The starting design was an antibody Fv directed at CzcR, an HTH-type transcriptional regulator from the Bacillus cereus group.

Target sequence: MNVFDFKVFTYVARLNSISLAAKELHMTQPAITHIINKLEKRYAITLFDRSRQGTILTENGKEFLVGVNRLLMEYEKLEETAFQLKNKSLYKIVLYKLN

Starting design: VH: QVQLQQSGAELVKPGASVKLSCKASGYDFTRFNIYWVKQRPGQGLEWIGEITPKDGDTNFNEKFKSKATLTVDKSSSTAYMQLSSLTSEDSAVYYCTRIAMRQYWGQGTLVTVSA VL: DIQMTQSPASLSVSVGETVTITCRASENVGYFLAWYQQKQGKSPQLLVYAADLLADGVPSRFSGSGSGTQYSLKINSLQSEDFGSYYCQHYNVGPTTFGGGTKLEIK

Structure prediction before any mutation:
Amino acid sequence: MNVFDFKVFTYVARLNSISLAAKELHMTQPAITHIINKLEKRYAITLFDRSRQGTILTENGKEFLVGVNRLLMEYEKLEETAFQLKNKSLYKIVLYKLN
Amino acid sequence: QVQLQQSGAELVKPGASVKLSCKASGYDFTRFNIYWVKQRPGQGLEWIGEITPKDGDTNFNEKFKSKATLTVDKSSSTAYMQLSSLTSEDSAVYYCTRIAMRQYWGQGTLVTVSA
Amino acid sequence: DIQMTQSPASLSVSVGETVTITCRASENVGYFLAWYQQKQGKSPQLLVYAADLLADGVPSRFSGSGSGTQYSLKINSLQSEDFGSYYCQHYNVGPTTFGGGTKLEIK
Repeated sequence: MNVFDFKVFTYVARLNSISLAAKELHMTQPAITHIINKLEKRYAITLFDRSRQGTILTENGKEFLVGVNRLLMEYEKLEETAFQLKNKSLYKIVLYKLN
Repeated sequence: QVQLQQSGAELVKPGASVKLSCKASGYDFTRFNIYWVKQRPGQGLEWIGEITPKDGDTNFNEKFKSKATLTVDKSSSTAYMQLSSLTSEDSAVYYCTRIAMRQYWGQGTLVTVSA
Repeated sequence: DIQMTQSPASLSVSVGETVTITCRASENVGYFLAWYQQKQGKSPQLLVYAADLLADGVPSRFSGSGSGTQYSLKINSLQSEDFGSYYCQHYNVGPTTFGGGTKLEIK
């Protein structure tokens, strides 16, 4: 289970469509379906109702989306922090070598 | 800290073109789309379009497809918007923004089209 | 394209009052609805995402609600710093669009 699986979940939830999510993520529909099934199996919950009307969040799926959005928010913050710390360290090394 | 720094105000004549810049810092520029938004004085926000810096792919509000051209320079972490065939209707503040889970907005660039 | 109809266009209220701003989408936008605050001369700032989740640092007197085509932003016990303009935005499918805005002015 990785952070990308949760990102995939948000795309399917946003687009109400596995095929549109696949297009946006440059993935195949079976790959998207596999990730959704993996999440549902891991947590033993049904996240989507799949019908002719599309792939729609269940009530459990809506609750899960709240947590996933918060997780992805903190993950982005961590990625930004890591980027800034890396560049800060490189700047210190360059300054010491020049001075 | 994440920052989007936009180019300075522009005073231009009708019929001309202008190229606005948006320099990103504090994050990996290639991982997030840059959006452009128009706001005329005293009016609301209009989405113009977005660009994916990794491959330069764009998506536009239909209203702006013939008005705006979006590009990026990955080496300088800078996004650009060119507005062509300017009219008084193009006088506005233009924002660049990174809209993901966290959001960052540039300070805006005022474009004034005056004869 | 999905059109966002926001009301009221302006509102004159006093500090301490409670206000509700509404936004109607021409089509179902699900939970993919955001609210922004814009103060005079400043860029817009996110208040609410996913229809009802507060962005980091937003005071709890703000709340979003709604689903489908009807959404509301509620501001309990207005503070002096809450005056400005408010916009809804959908980010479901297709071009993202903003509502026409609500100017919130001190009475």

All structures and effects described here were computed and may not reflect real binding. Residues are numbered sequentially along each chain.

The heavy chain lay along the target helix spanning N69 to Q84. Heavy-chain R31 formed a salt bridge with target E79, R98 with E76 and E80, and R102 with E80, while M101 rested on N69, L72, M73 and E76. The light chain covered target A13 to L15 and K62 to M73.

## Step 1

Heavy-chain F32Y/D57S with light-chain G30N/V93G was predicted to benefit binding and became the baseline. In CDR-L1, N30 added a polar side chain that hydrogen-bonded to target N16 and the A13 backbone, where glycine had made no lasting contact. Light-chain G93 gave up valine's packing on target L15. Heavy-chain Y32 still lay against target E76, and position 57 stayed clear of the target. The new hydrogen bonds may have helped, but no substitution was tested alone.

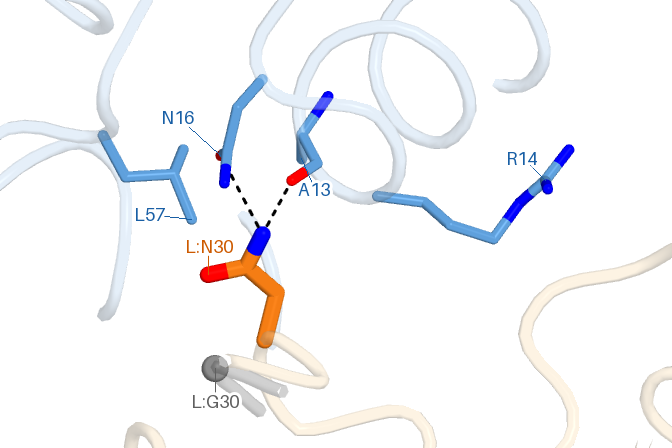
Light-chain G30N beside target A13, R14, N16 and L57, with the old side chain gray, the new one orange and target residues blue. Dashes in these pictures mark polar contacts in a single prediction; some don't hold up in repeat predictions, and the text doesn't count them.

## Step 2

Light-chain L53I was a neutral change in the prediction and was not kept. Both isomers packed against target R70, suggesting that branching mattered little at this CDR-L2 position.

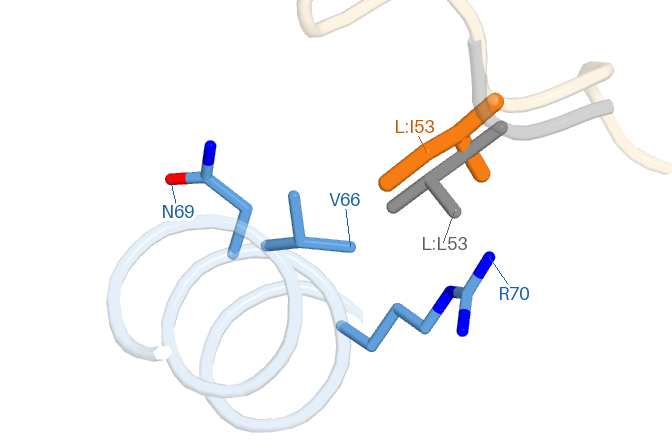
Light-chain L53I with target V66, N69 and R70.

## Step 3

Heavy-chain Y27I/D28N with light-chain N30G gave looser predicted binding than the baseline. Removing the light-chain asparagine erased its hydrogen bonds to target A13 and N16, a plausible cost. In CDR-H1, N28 still packed on target F83, and I27 settled against E80, while heavy-chain V2 lost its contact there.

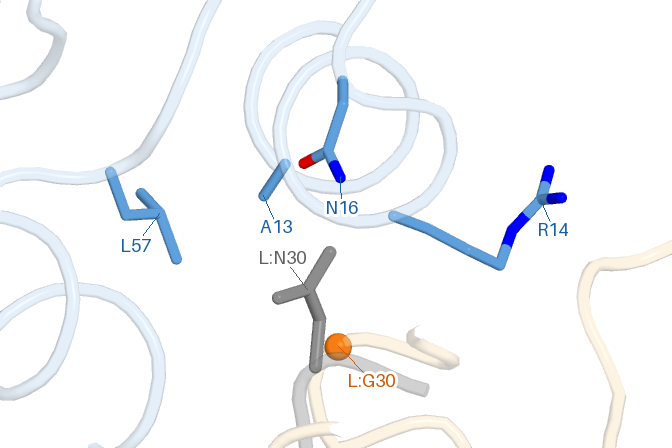
Light-chain N30G with target A13, R14, N16 and L57.

## Step 4

Light-chain L53D was classed as neutral for predicted affinity, and the baseline stood. Aspartate replaced packing on target R70 with a salt bridge, and light-chain N92 gained a hydrogen bond to target N16. However, light-chain N30 lost its hydrogen bonds and heavy-chain E50 came near the like-charged target E24, so gains and losses may have cancelled.

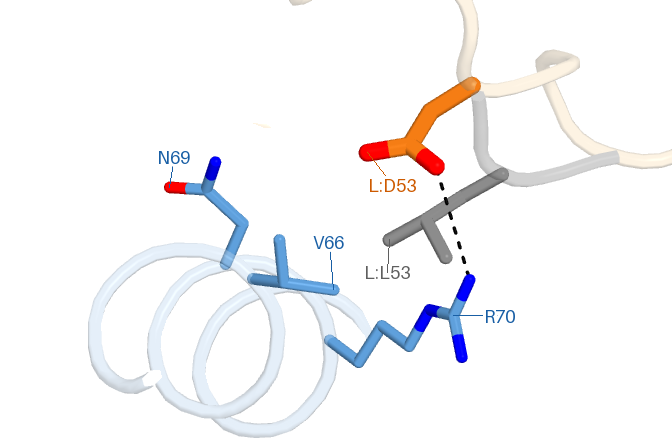
Light-chain L53D with target V66, N69 and R70.

## Step 5

The variant with heavy-chain Y27V/Y32W and light-chain Y49M was severely impaired in predicted binding. It could not be placed reliably on the target. The baseline had heavy-chain Y32 against target E76 and light-chain framework Y49 against M73; a bulkier ring at the first or loss of the ring at the second may have spoiled the fit.

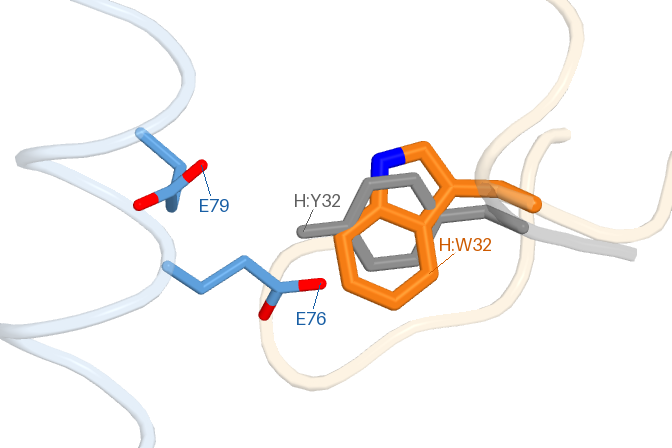
Heavy-chain Y32W with target E76 and E79.

## Step 6

Against the baseline, heavy-chain R98H with light-chain L53Y/N92W was predicted to bind far worse. No dependable pose emerged. Histidine, shorter and mostly uncharged, was unlikely to sustain arginine's salt bridges to target E76 and E80, although the larger light-chain rings, at positions that had faced target R70 and R14, could also have contributed.

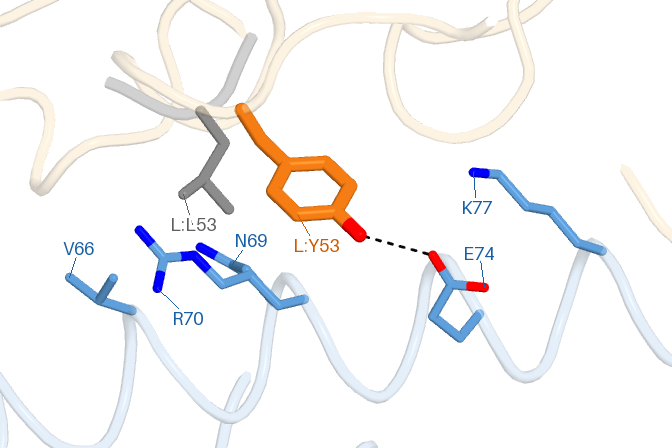
Light-chain L53Y with target V66, N69, R70, E74 and K77.

## Step 7

Light-chain N92F was predicted to favor binding and was carried forward. In CDR-L3, asparagine had packed on target R14 and made a backbone hydrogen bond to it; phenylalanine packed on both R14 and N16. Light-chain Y91, F32 and Y49 gained packing on target R14, A13 and N69, respectively. The broader packing apparently outweighed the lost hydrogen bonds, including those of light-chain N30.

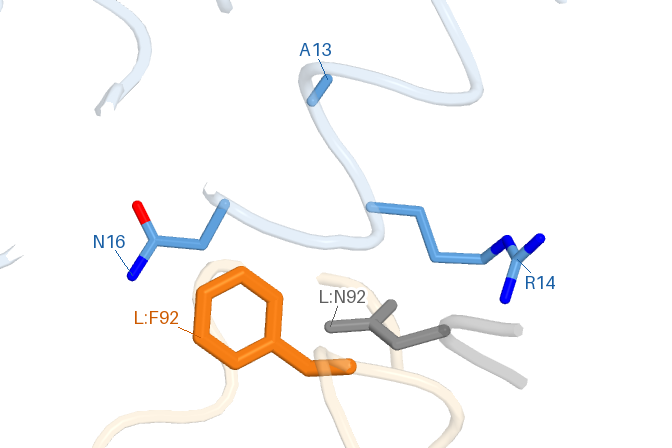
Light-chain N92F with target A13, R14 and N16, the old binder laid onto the new pose.

## Step 8

Heavy-chain A100S/R102L with light-chain L53N was a predicted improvement and became the baseline. In CDR-H3, the S100 hydroxyl hydrogen-bonded to target E76, which alanine had only grazed. L102 preserved the packing on target M73, E76 and K77 and the backbone hydrogen bond to E76. It gave up the E80 salt bridge but removed a positive charge beside K77. Light-chain N53 remained peripheral. The heavy-chain pair seemed the likelier cause, though neither was isolated.

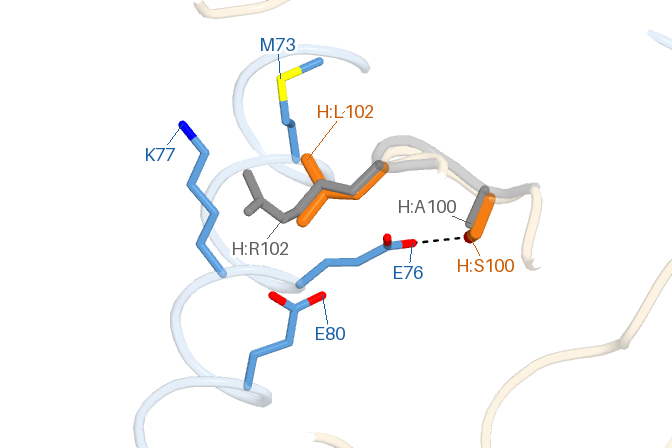
Heavy-chain A100S/R102L with target M73, E76, K77 and E80.

## Step 9

Heavy-chain D28N/M101R with light-chain F92K loosened predicted binding relative to the baseline. Heavy-chain N28 stayed on target F83, and R101 kept most of methionine's contacts while hydrogen-bonding to N69. Light-chain K92 packed on target R14 instead of N16, and its neighbors Y91 and G93 lost their hold on R14. Replacing the ring with a cation beside an arginine may explain the decline.

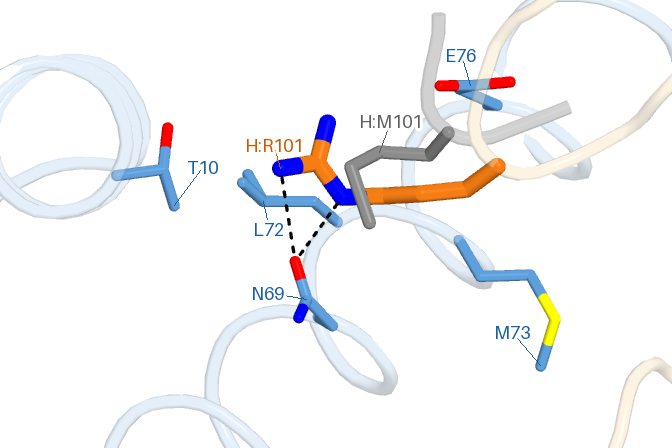
Heavy-chain M101R with target T10, N69, L72, M73 and E76.

## Step 10

Heavy-chain Y27E/R31H with light-chain N30L/F32M proved strongly affinity-reducing in the prediction. Its position on the target was uncertain. The substitutions removed the arginine paired with target E79 and the light-chain ring covering A13, R14, L57 and L65, and added an acid near E80. Any of these could have been responsible.

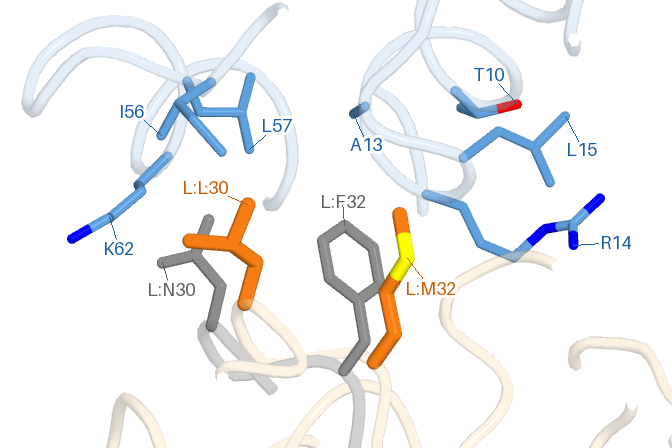
Light-chain N30L/F32M with target T10, A13, R14, L15, I56, L57 and K62, the variant laid onto the earlier design's pose.

## Step 11

The heavy-chain R98K variant was greatly impaired in modelled binding. Lysine still formed salt bridges with target E76 and E80, so the contacts did not explain the loss. Arginine's broad guanidinium group may span two carboxylates better than a single amine does.

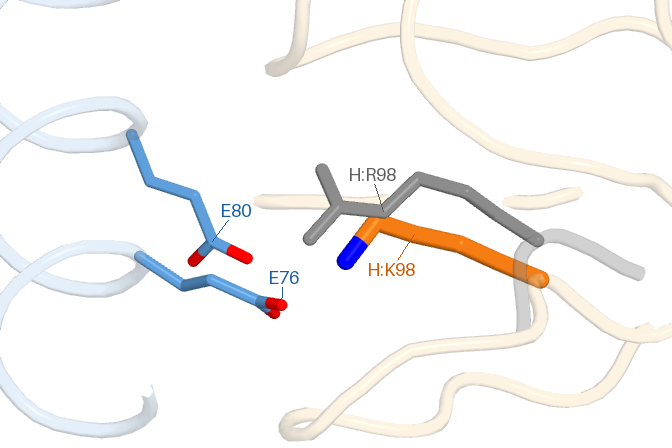
Heavy-chain R98K with target E76 and E80.

## Step 12

Heavy-chain D28N/I99D/M101R with light-chain Y31Q was expected to bind much worse than the baseline. Heavy-chain R101 formed a salt bridge with target E76 but left N69 and L72, while S100 and L102 lost their hydrogen bonds to E76. Heavy-chain N28 loosened from target F83, and light-chain Q31 lost tyrosine's packing on K62. Heavy-chain D99 made no lasting contact, but its charge may have unsettled CDR-H3.

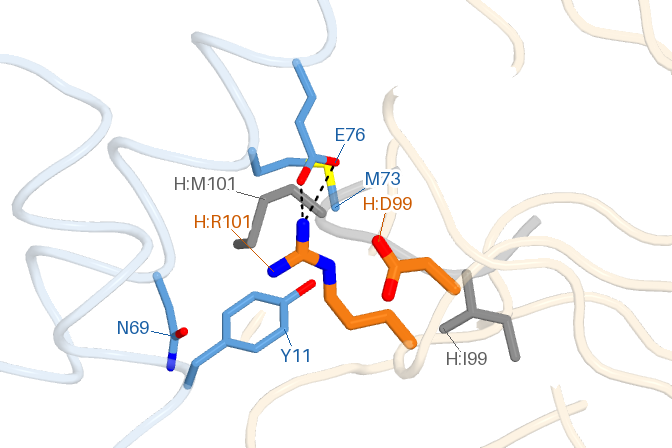
Heavy-chain I99D/M101R with target Y11, N69, M73 and E76, the old binder laid onto the new pose.

## Step 13

Light-chain D52Q/Y91F/G94F was predicted to be highly detrimental to binding. F91 traded packing on target R14 for a backbone hydrogen bond. Q52 and F94, at positions previously clear of the target, only brushed V66 and R14/E24, respectively. These modest shifts did not account for so large a loss, though replacing glycine may have strained CDR-L3.

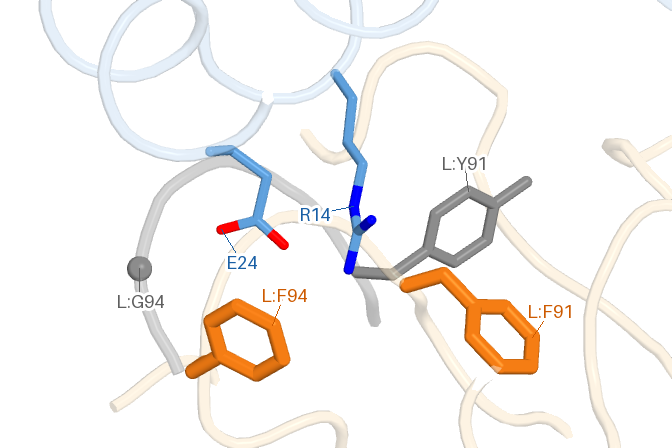
Light-chain Y91F/G94F with target R14 and E24.

## Step 14

Light-chain Y91F alone was a predicted setback. Without the hydroxyl, the ring scarcely reached target R14, suggesting that the hydroxyl helped maintain that packing. This substitution probably explained part of the loss in step 13.

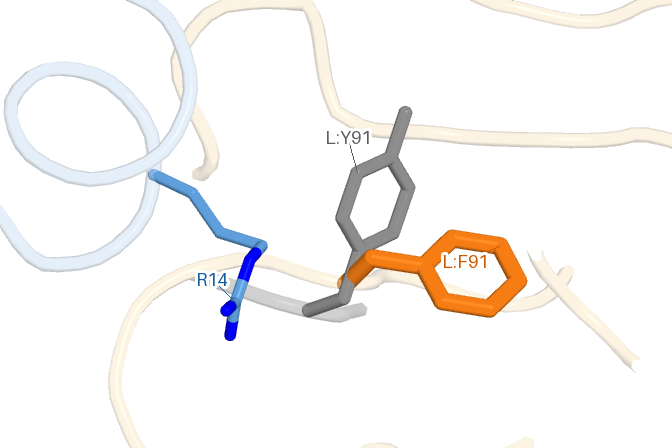
Light-chain Y91F with target R14.

## Step 15

Heavy-chain D55S/M101R with light-chain A55G gave predicted binding about equal to the baseline and was not adopted. Heavy-chain R101 kept most of methionine's packing, hydrogen-bonded to target T10 and N69, and formed a salt bridge with E76. Position 55 was marginal in both chains, while light-chain D52 gained a salt bridge to target K62. The extra polar contacts brought no net gain, perhaps because burying polar groups is costly. Arginine at 101 was thus tolerated in this setting.

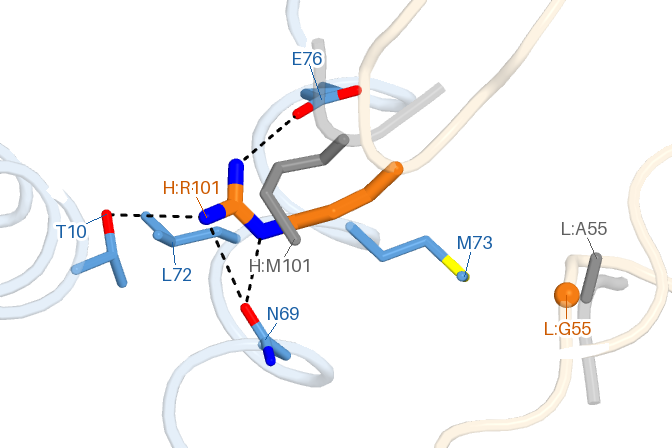
Heavy-chain M101R and light-chain A55G with target T10, N69, L72, M73 and E76.

## Step 16

Heavy-chain Y27N/L102I with light-chain N30Q was classed as reducing predicted affinity. Heavy-chain I102 kept its contacts with target E76 and K77 but lost M73, possibly because β-branching redirected the side chain. The other two positions made only glancing contacts before and after.

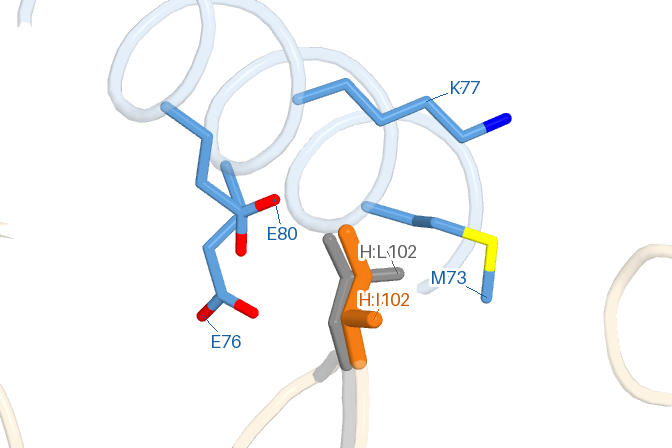
Heavy-chain L102I with target M73, E76, K77 and E80.

## Final design

The best design was that of step 8, carrying heavy-chain F32Y/D57S/A100S/R102L and light-chain G30N/L53N/N92F/V93G. It was predicted to bind far better than the starting design, with moderate confidence in its interface.

Final sequence: VH: QVQLQQSGAELVKPGASVKLSCKASGYDFTRYNIYWVKQRPGQGLEWIGEITPKDGSTNFNEKFKSKATLTVDKSSSTAYMQLSSLTSEDSAVYYCTRISMLQYWGQGTLVTVSA VL: DIQMTQSPASLSVSVGETVTITCRASENVNYFLAWYQQKQGKSPQLLVYAADNLADGVPSRFSGSGSGTQYSLKINSLQSEDFGSYYCQHYFGGPTTFGGGTKLEIK

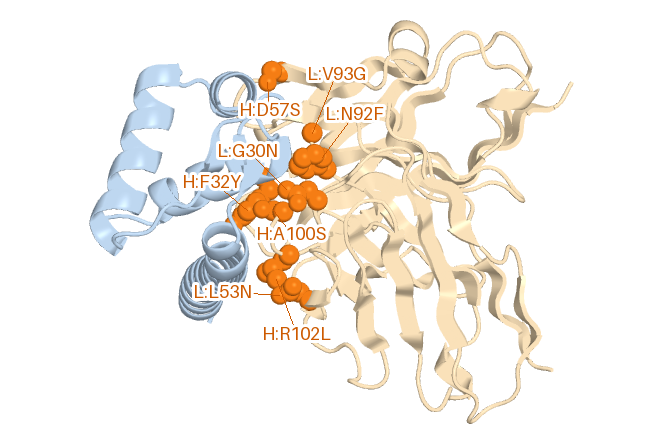
The final complex, with the target pale blue, the binder pale orange and side chains differing from the start as orange spheres.

The predictions favored a heavy chain that met the target's acidic helix with arginine at 98, spanning E76 and E80, and at 31, facing E79. The best design surrounded these with hydroxyls from heavy-chain S100 and Y104, and with nonpolar M101 and L102 over target M73. In the light chain, they favored aromatic residues at 32, 91 and 92 around target A13, R14 and N16, specifically tyrosine at 91. Light-chain 53 accepted varied side chains.

The clearest substitutions to avoid were heavy-chain R98K and light-chain Y91F, both conservative and each harmful alone in the predictions. Every variant replacing heavy-chain Y27 or D28 also fared worse, though always alongside other changes. Added salt bridges did not by themselves promise tighter predicted binding.